# Mutating a nanobody against precorrin-2 dehydrogenase

The target is precorrin-2 dehydrogenase from Anaerovibrio, possibly a single domain of the protein. The modelled site combines beta strands with neighboring loops and part of a helix, and presents hydrophobic, polar and charged groups.

Target sequence: MGAAMYPINMRLEGQAAAVVGGGSVAYRKIKHLVAEKATVVVVAPRVLPEIEELMASGRVIWQKSTHEEFRWRYGAFRLVFAATDDFAANAEVCRQARAAGALVNSATEPKDCDFFVPAVIRQGELEMTVATGGSSPAFARLVKADMEKRYHPGVGEFLEWLGTARKELLKTVEGTQRRQKLWRQAMKQEIMDLILQGRMEQAKDEVRKEISGAGAESSDSTGGDQGKI

Starting nanobody (VHH): EVQLLESGGGLVQPGGSLRLSCAASGFTFGNLLMSWVRQAPGKGPEWVSAIIVIADLTDYADSVKGRFTISRDNSKNTLYLQMNSLRAEDTAVYYCAKSNKMGSGQYLYRGQGTLVTVSS

Numbering is sequential along each chain and follows no antibody scheme. Nothing here is tested at the bench: structures and effects on binding alike come from a model.

In the starting binder, L33 of CDR1 rests against target I61. In CDR2, I52, I54, A55 and L57 cover a surface that includes target A16, T39, V41, F70 and F77, while D56 forms a salt bridge with target R73. In CDR3, N100 and M102 make backbone hydrogen bonds with target W62. Each step mutates the running best and is compared with it.

## Step 1: A55->V/K101->R

A55->V/K101->R is predicted to strengthen binding and becomes the running best. Binder A55 contacts only target F77, whereas the larger valine also reaches A76. In CDR3, the lysine's contact with target W62 gives way to a salt bridge between the arginine and target E52. Either change could account for the gain.

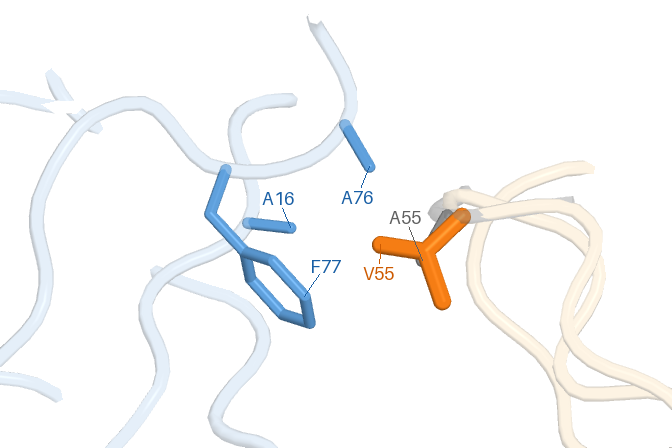
Binder A55->V, with the old side chain in gray, the new one in orange, and target A16, A76 and F77 in blue. Each close-up shows one of several predicted models, with close polar atoms joined by dashes; only those that persist from model to model count as bonds in the text.

## Step 2: I54->P/D59->E

Predicted affinity falls sharply with I54->P/D59->E, and the pair is dropped. Beforehand, binder I54 lies against target Q15, A16 and T39, and binder D59 grazes target Q63. The mutant cannot be placed reliably on the target. Proline may distort CDR2 by restricting its backbone, though the glutamate could contribute.

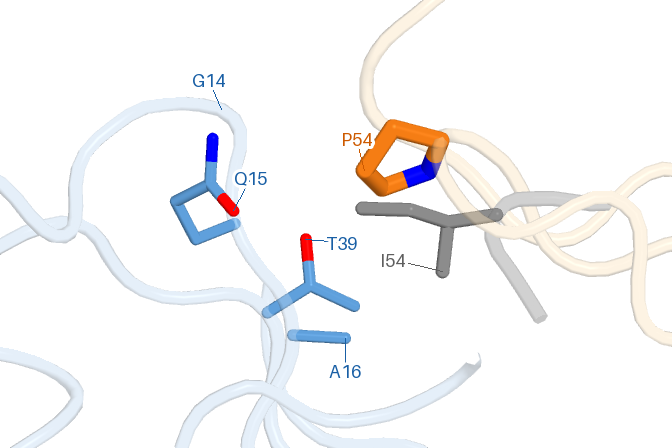
Binder I54->P beside target G14, Q15, A16 and T39.

## Step 3: N31->D/I54->K

The N31->D/I54->K variant is predicted to bind more weakly and is not kept. Binder position 31 stays marginal, brushing target G58 instead of T39. Binder K54 trades the isoleucine's packing for a hydrogen bond to the backbone of target G14, which in this pairing may not repay the loss.

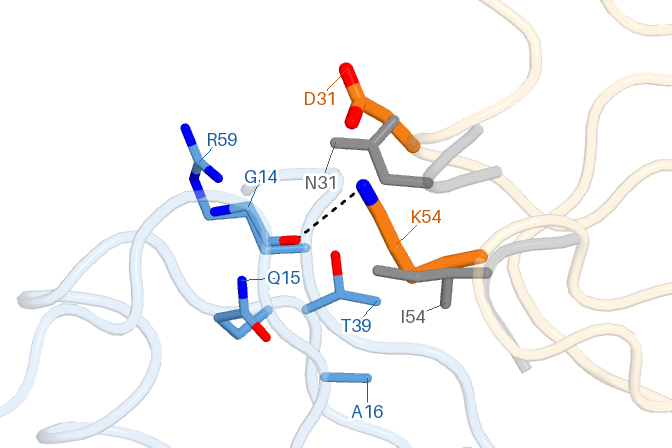
Binder I54->K and N31->D with target G14, Q15, A16, T39 and R59.

## Step 4: L33->W/M102->L

L33->W/M102->L is far inferior by the score and is discarded. In the running best, binder L33 meets target I61, while binder M102 pairs with the backbone of target W62 and lies along Q63. The mutant has no dependable docked structure. Tryptophan may be too bulky beside I61, but its effect is not separated from the leucine's.

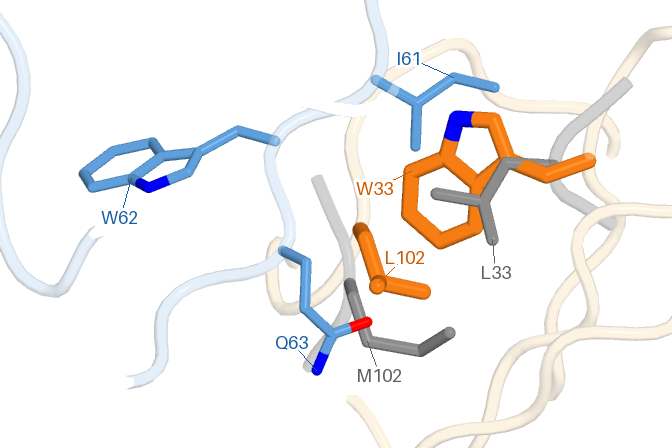
Binder M102->L and L33->W near target I61, W62 and Q63.

## Step 5: I54->N/N100->L

With I54->N/N100->L, predicted affinity is much lower, so the running best stands. A polar amide replaces the isoleucine beside target A16 and T39, and a hydrophobic group replaces the asparagine that touches target M55 and pairs with the W62 backbone. The model settles on no clear arrangement, leaving the responsible mutation unknown.

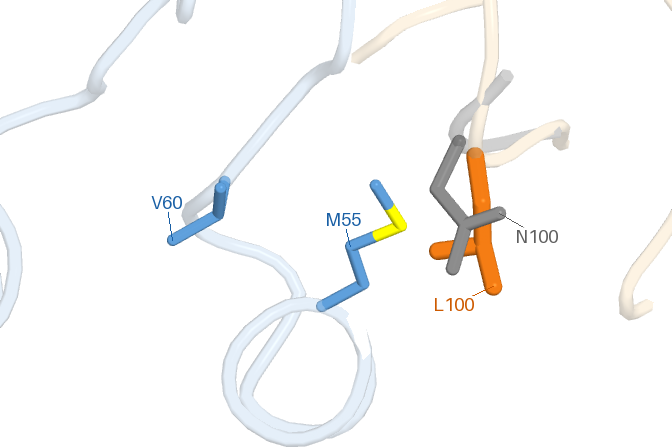
Binder N100->L next to target M55 and V60.

## Step 6: L33->F/I54->M

L33->F/I54->M is predicted to weaken binding greatly and is set aside. Both side chains remain hydrophobic, yet their contacts, formerly with target I61 and the Q15, A16 and T39 patch, can no longer be assigned with confidence. As in step 4, an aromatic ring at binder position 33 may crowd the interface.

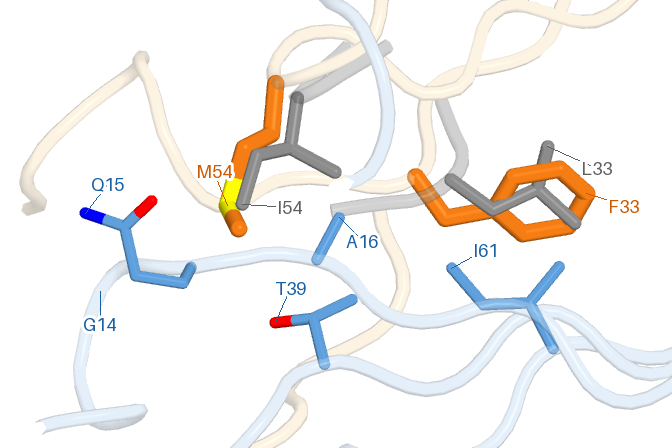
Binder I54->M and L33->F with target G14, Q15, A16, T39 and I61.

## Step 7: N31->D/V55->I

Predicted affinity drops steeply for N31->D/V55->I, and neither mutation is retained. Binder N31 only skims target T39, whereas binder V55 sits against target A76 and F77. The mutant's placement is uncertain. Isoleucine's extra carbon may fit poorly where valine sits, although the new negative charge may also matter.

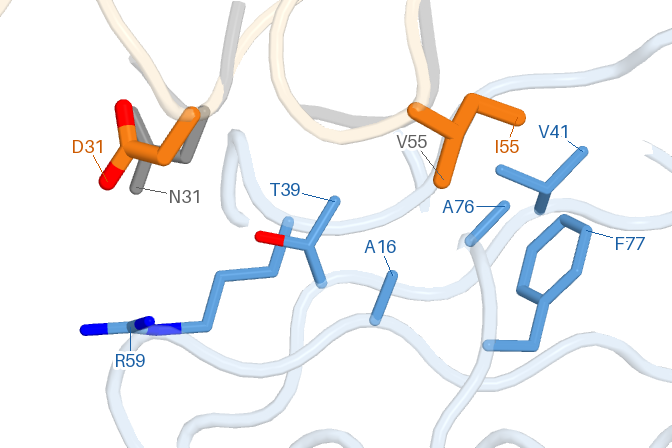
Binder V55->I and N31->D among target A16, T39, V41, R59, A76 and F77.

## Step 8: I54->K/L57->I

I54->K/L57->I is inferior by the score, leaving the running best unchanged. Binder K54 hydrogen bonds to the backbone of target G14 and still touches Q15, but loses A16 and T39. Binder I57 keeps the leucine's contact with target F70 and adds F77. The packing lost at position 54 may outweigh that addition.

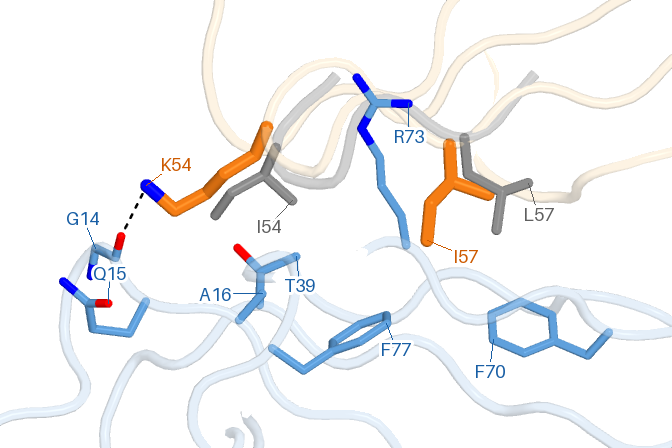
Binder I54->K and L57->I with target G14, Q15, A16, T39, F70, R73 and F77.

## Step 9: L33->V/L57->I

The L33->V/L57->I variant is predicted to bind more tightly and becomes the running best. The smaller valine still reaches target I61, and binder I57 extends from target F70 to R73 and F77. Elsewhere, binder N31 gains contact with target T39 and binder M102 adds a backbone hydrogen bond with target K64, while binder I54 loses target Q15. The beta-branched residues may together let the loops seat more closely.

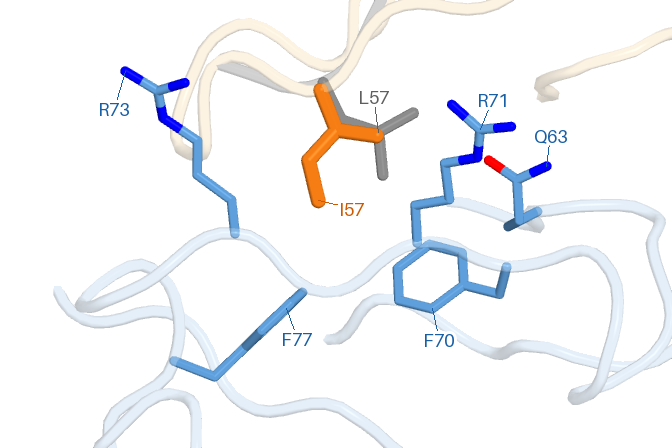
Binder L57->I beside target Q63, F70, R71, R73 and F77.

## Step 10: V33->Y/D56->G

V33->Y/D56->G has far lower predicted affinity and is rejected. No trustworthy complex emerges. Glycine removes the carboxylate that pairs with target R73, and tyrosine again puts a ring at the position facing target I61. Lost charge pairing and crowding are both plausible causes.

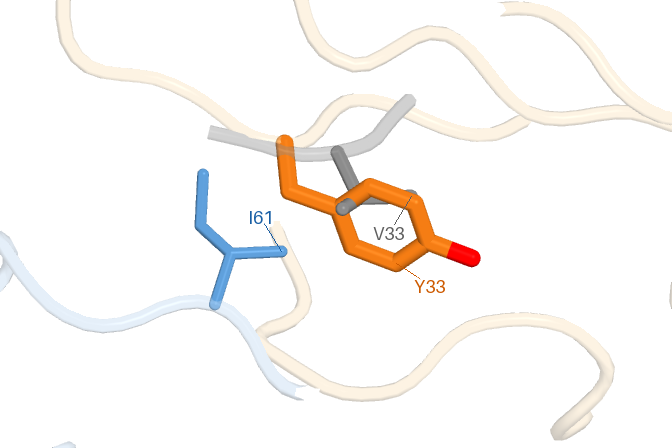
Binder V33->Y next to target I61.

## Step 11: V55->I/M102->I

By the score, V55->I/M102->I is far inferior, and it is not carried forward. Binder I55 still contacts target A76 and F77, and binder I102 preserves the backbone bonds to target W62 and K64 and the contact with Q63. Binder D59 gains a hydrogen bond to target Q63, while binder N31 loses its packing against target T39. These small shifts do not explain so large a decline.

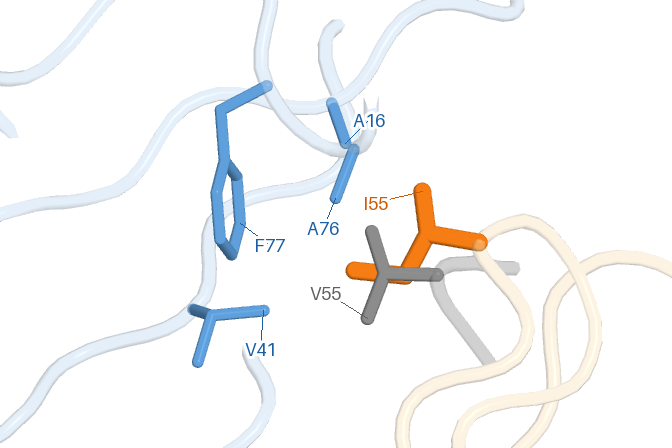
Binder V55->I with target A16, V41, A76 and F77.

## Step 12: V55->I/R101->S

The V55->I/R101->S variant is predicted to bind much more weakly and is dropped. Binder R101 forms a salt bridge with target E52 and lies across M55 and W62, whereas the short serine loses the bridge and hardly reaches the other residues. That loss probably matters, but binder I55, though still against target A76 and F77, also accompanies the declines in steps 7 and 11.

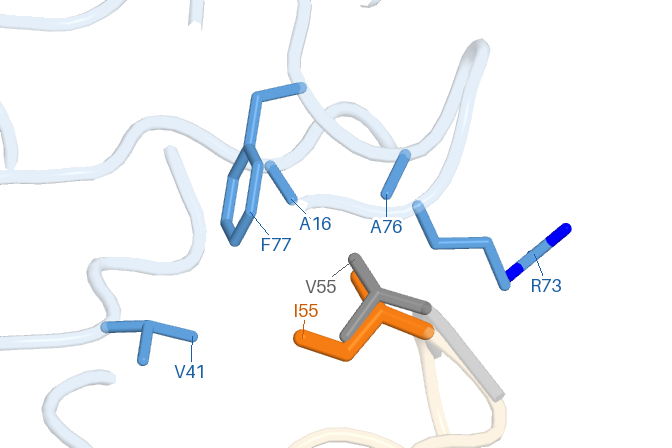
Binder V55->I near target A16, V41, R73, A76 and F77.

## Step 13: N31->D/R101->K

Predicted affinity is essentially unchanged by N31->D/R101->K, and the running best stays. Binder D31 loses the hydrogen bond to target T39, and binder K101 keeps target M55 and W62 but not the E52 salt bridge. Binder L32 picks up target I61, while binder M102 loses its bond to target K64. The lost polar contacts appear either dispensable or compensated here.

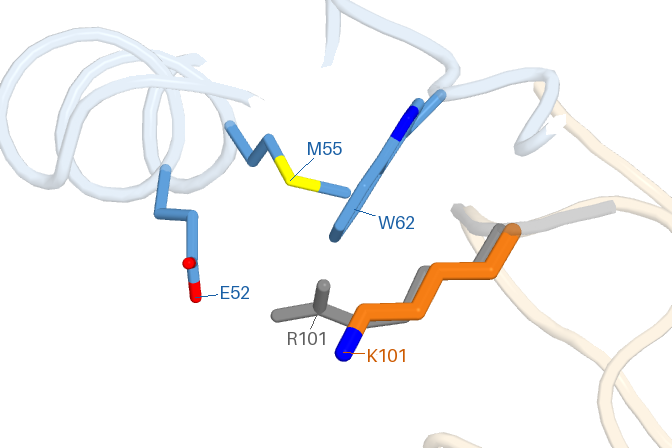
Binder R101->K beside target E52, M55 and W62.

## Step 14: I54->K/G103->N

Predicted affinity rises with I54->K/G103->N, which becomes the running best. Binder K54 gives up target A16 and hydrogen bonds to the G14 backbone, this time retaining T39. Binder G103 has no stable contact, but N103 hydrogen bonds to the backbone of target K64 as binder M102 releases it. Since K54 appears in the inferior variants of steps 3 and 8, the gain may come from N103 or from a better fit of lysine in this background.

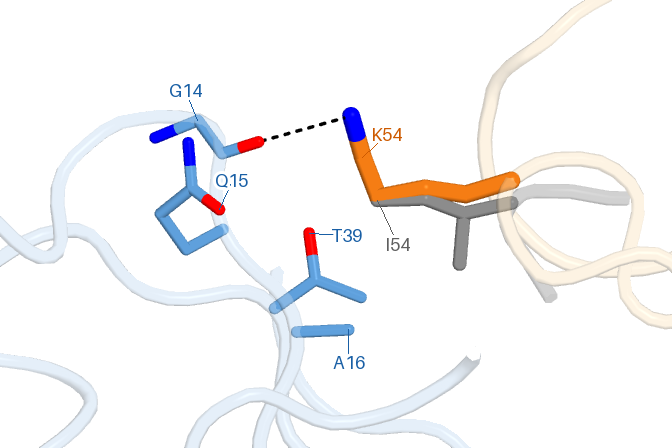
Binder I54->K with target G14, Q15, A16 and T39.

## Step 15: V55->A/D56->M

V55->A/D56->M is predicted to weaken binding severely and is discarded. Alanine keeps target F77 but loses A76, and methionine touches target R73 without the aspartate's salt bridge. The binder also docks differently, suggesting that these CDR2 residues together help set its orientation.

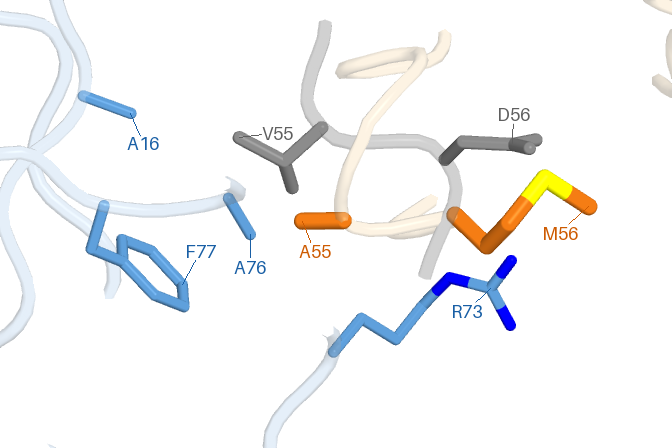
Binder V55->A and D56->M near target A16, R73, A76 and F77.

## Step 16: V33->A/V55->P

For V33->A/V55->P, predicted affinity is far lower, and both valines stay. They contact target I61 and the A76 and F77 patch respectively, whereas the mutant has no well-defined binding mode. Alanine may be too short to reach I61, and proline may strain CDR2.

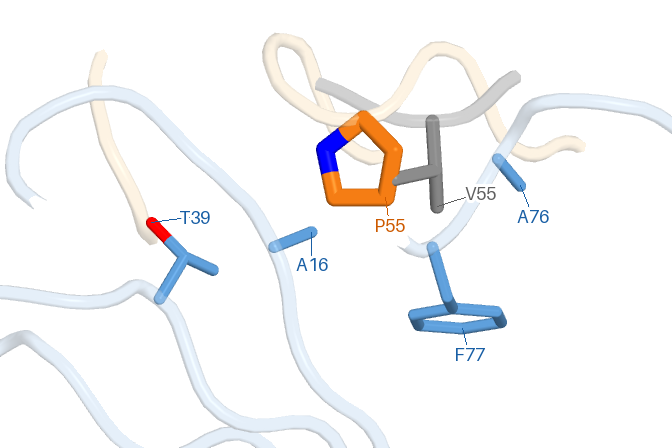
Binder V55->P beside target A16, T39, A76 and F77.

## Step 17: G105->P/Q106->E

G105->P/Q106->E is superior by the score and is kept. Neither CDR3 position makes a persistent contact with the target before or after, so contacts do not explain the gain. Replacing flexible glycine with proline might steady the loop, and glutamate changes its charge, but both explanations are conjecture.

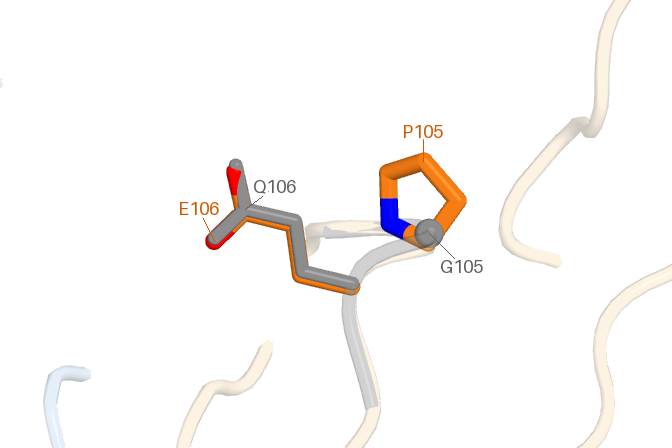
Binder G105->P and Q106->E, with no target residue near enough to be drawn.

## The final design

The best design overall comes from step 17 and is predicted to bind much more tightly than the start, with a confidently modelled interface. It carries L33->V/I54->K/A55->V/L57->I/K101->R/G103->N/G105->P/Q106->E.

Final sequence: EVQLLESGGGLVQPGGSLRLSCAASGFTFGNLVMSWVRQAPGKGPEWVSAIIVKVDITDYADSVKGRFTISRDNSKNTLYLQMNSLRAEDTAVYYCAKSNRMNSPEYLYRGQGTLVTVSS

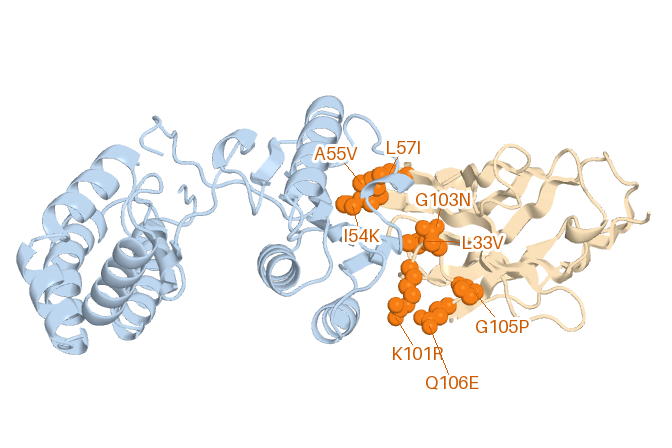
The whole final complex, with the target in pale blue, the binder in pale orange and side chains that differ from the start as orange spheres.

## What the target wants from a binder

The predictions favor compact aliphatic side chains on the target's hydrophobic surface: binder V33 against target I61, I52 against V41 and I61, V55 against A76 and F77, and I57 against F70, R73 and F77. Beside them, they favor an acidic binder D56 opposite target R73. Binder position 54 accommodates isoleucine, or, in the design carrying N103, a lysine that reaches the backbone of target G14 while retaining T39.

In CDR3, the favored arrangement pairs the backbones of binder N100 and M102 with target W62 and bonds binder N103 to the backbone of target K64. Binder position 101 appears to suit a long, basic side chain across target M55 and W62, with the E52 salt bridge possibly optional. Binder P105 and E106 are favored together without contacting the target.

The predictions disfavor variants with an aromatic residue at binder position 33, isoleucine at 55, proline at 54 or 55, no acid at 56, or a very short side chain at 33 or 101. Because every step changes a pair of residues, these preferences are inferences. The most consistent is to avoid extra bulk at positions 33 and 55, which accompanies a large predicted loss each time it is tried beyond leucine and valine, respectively.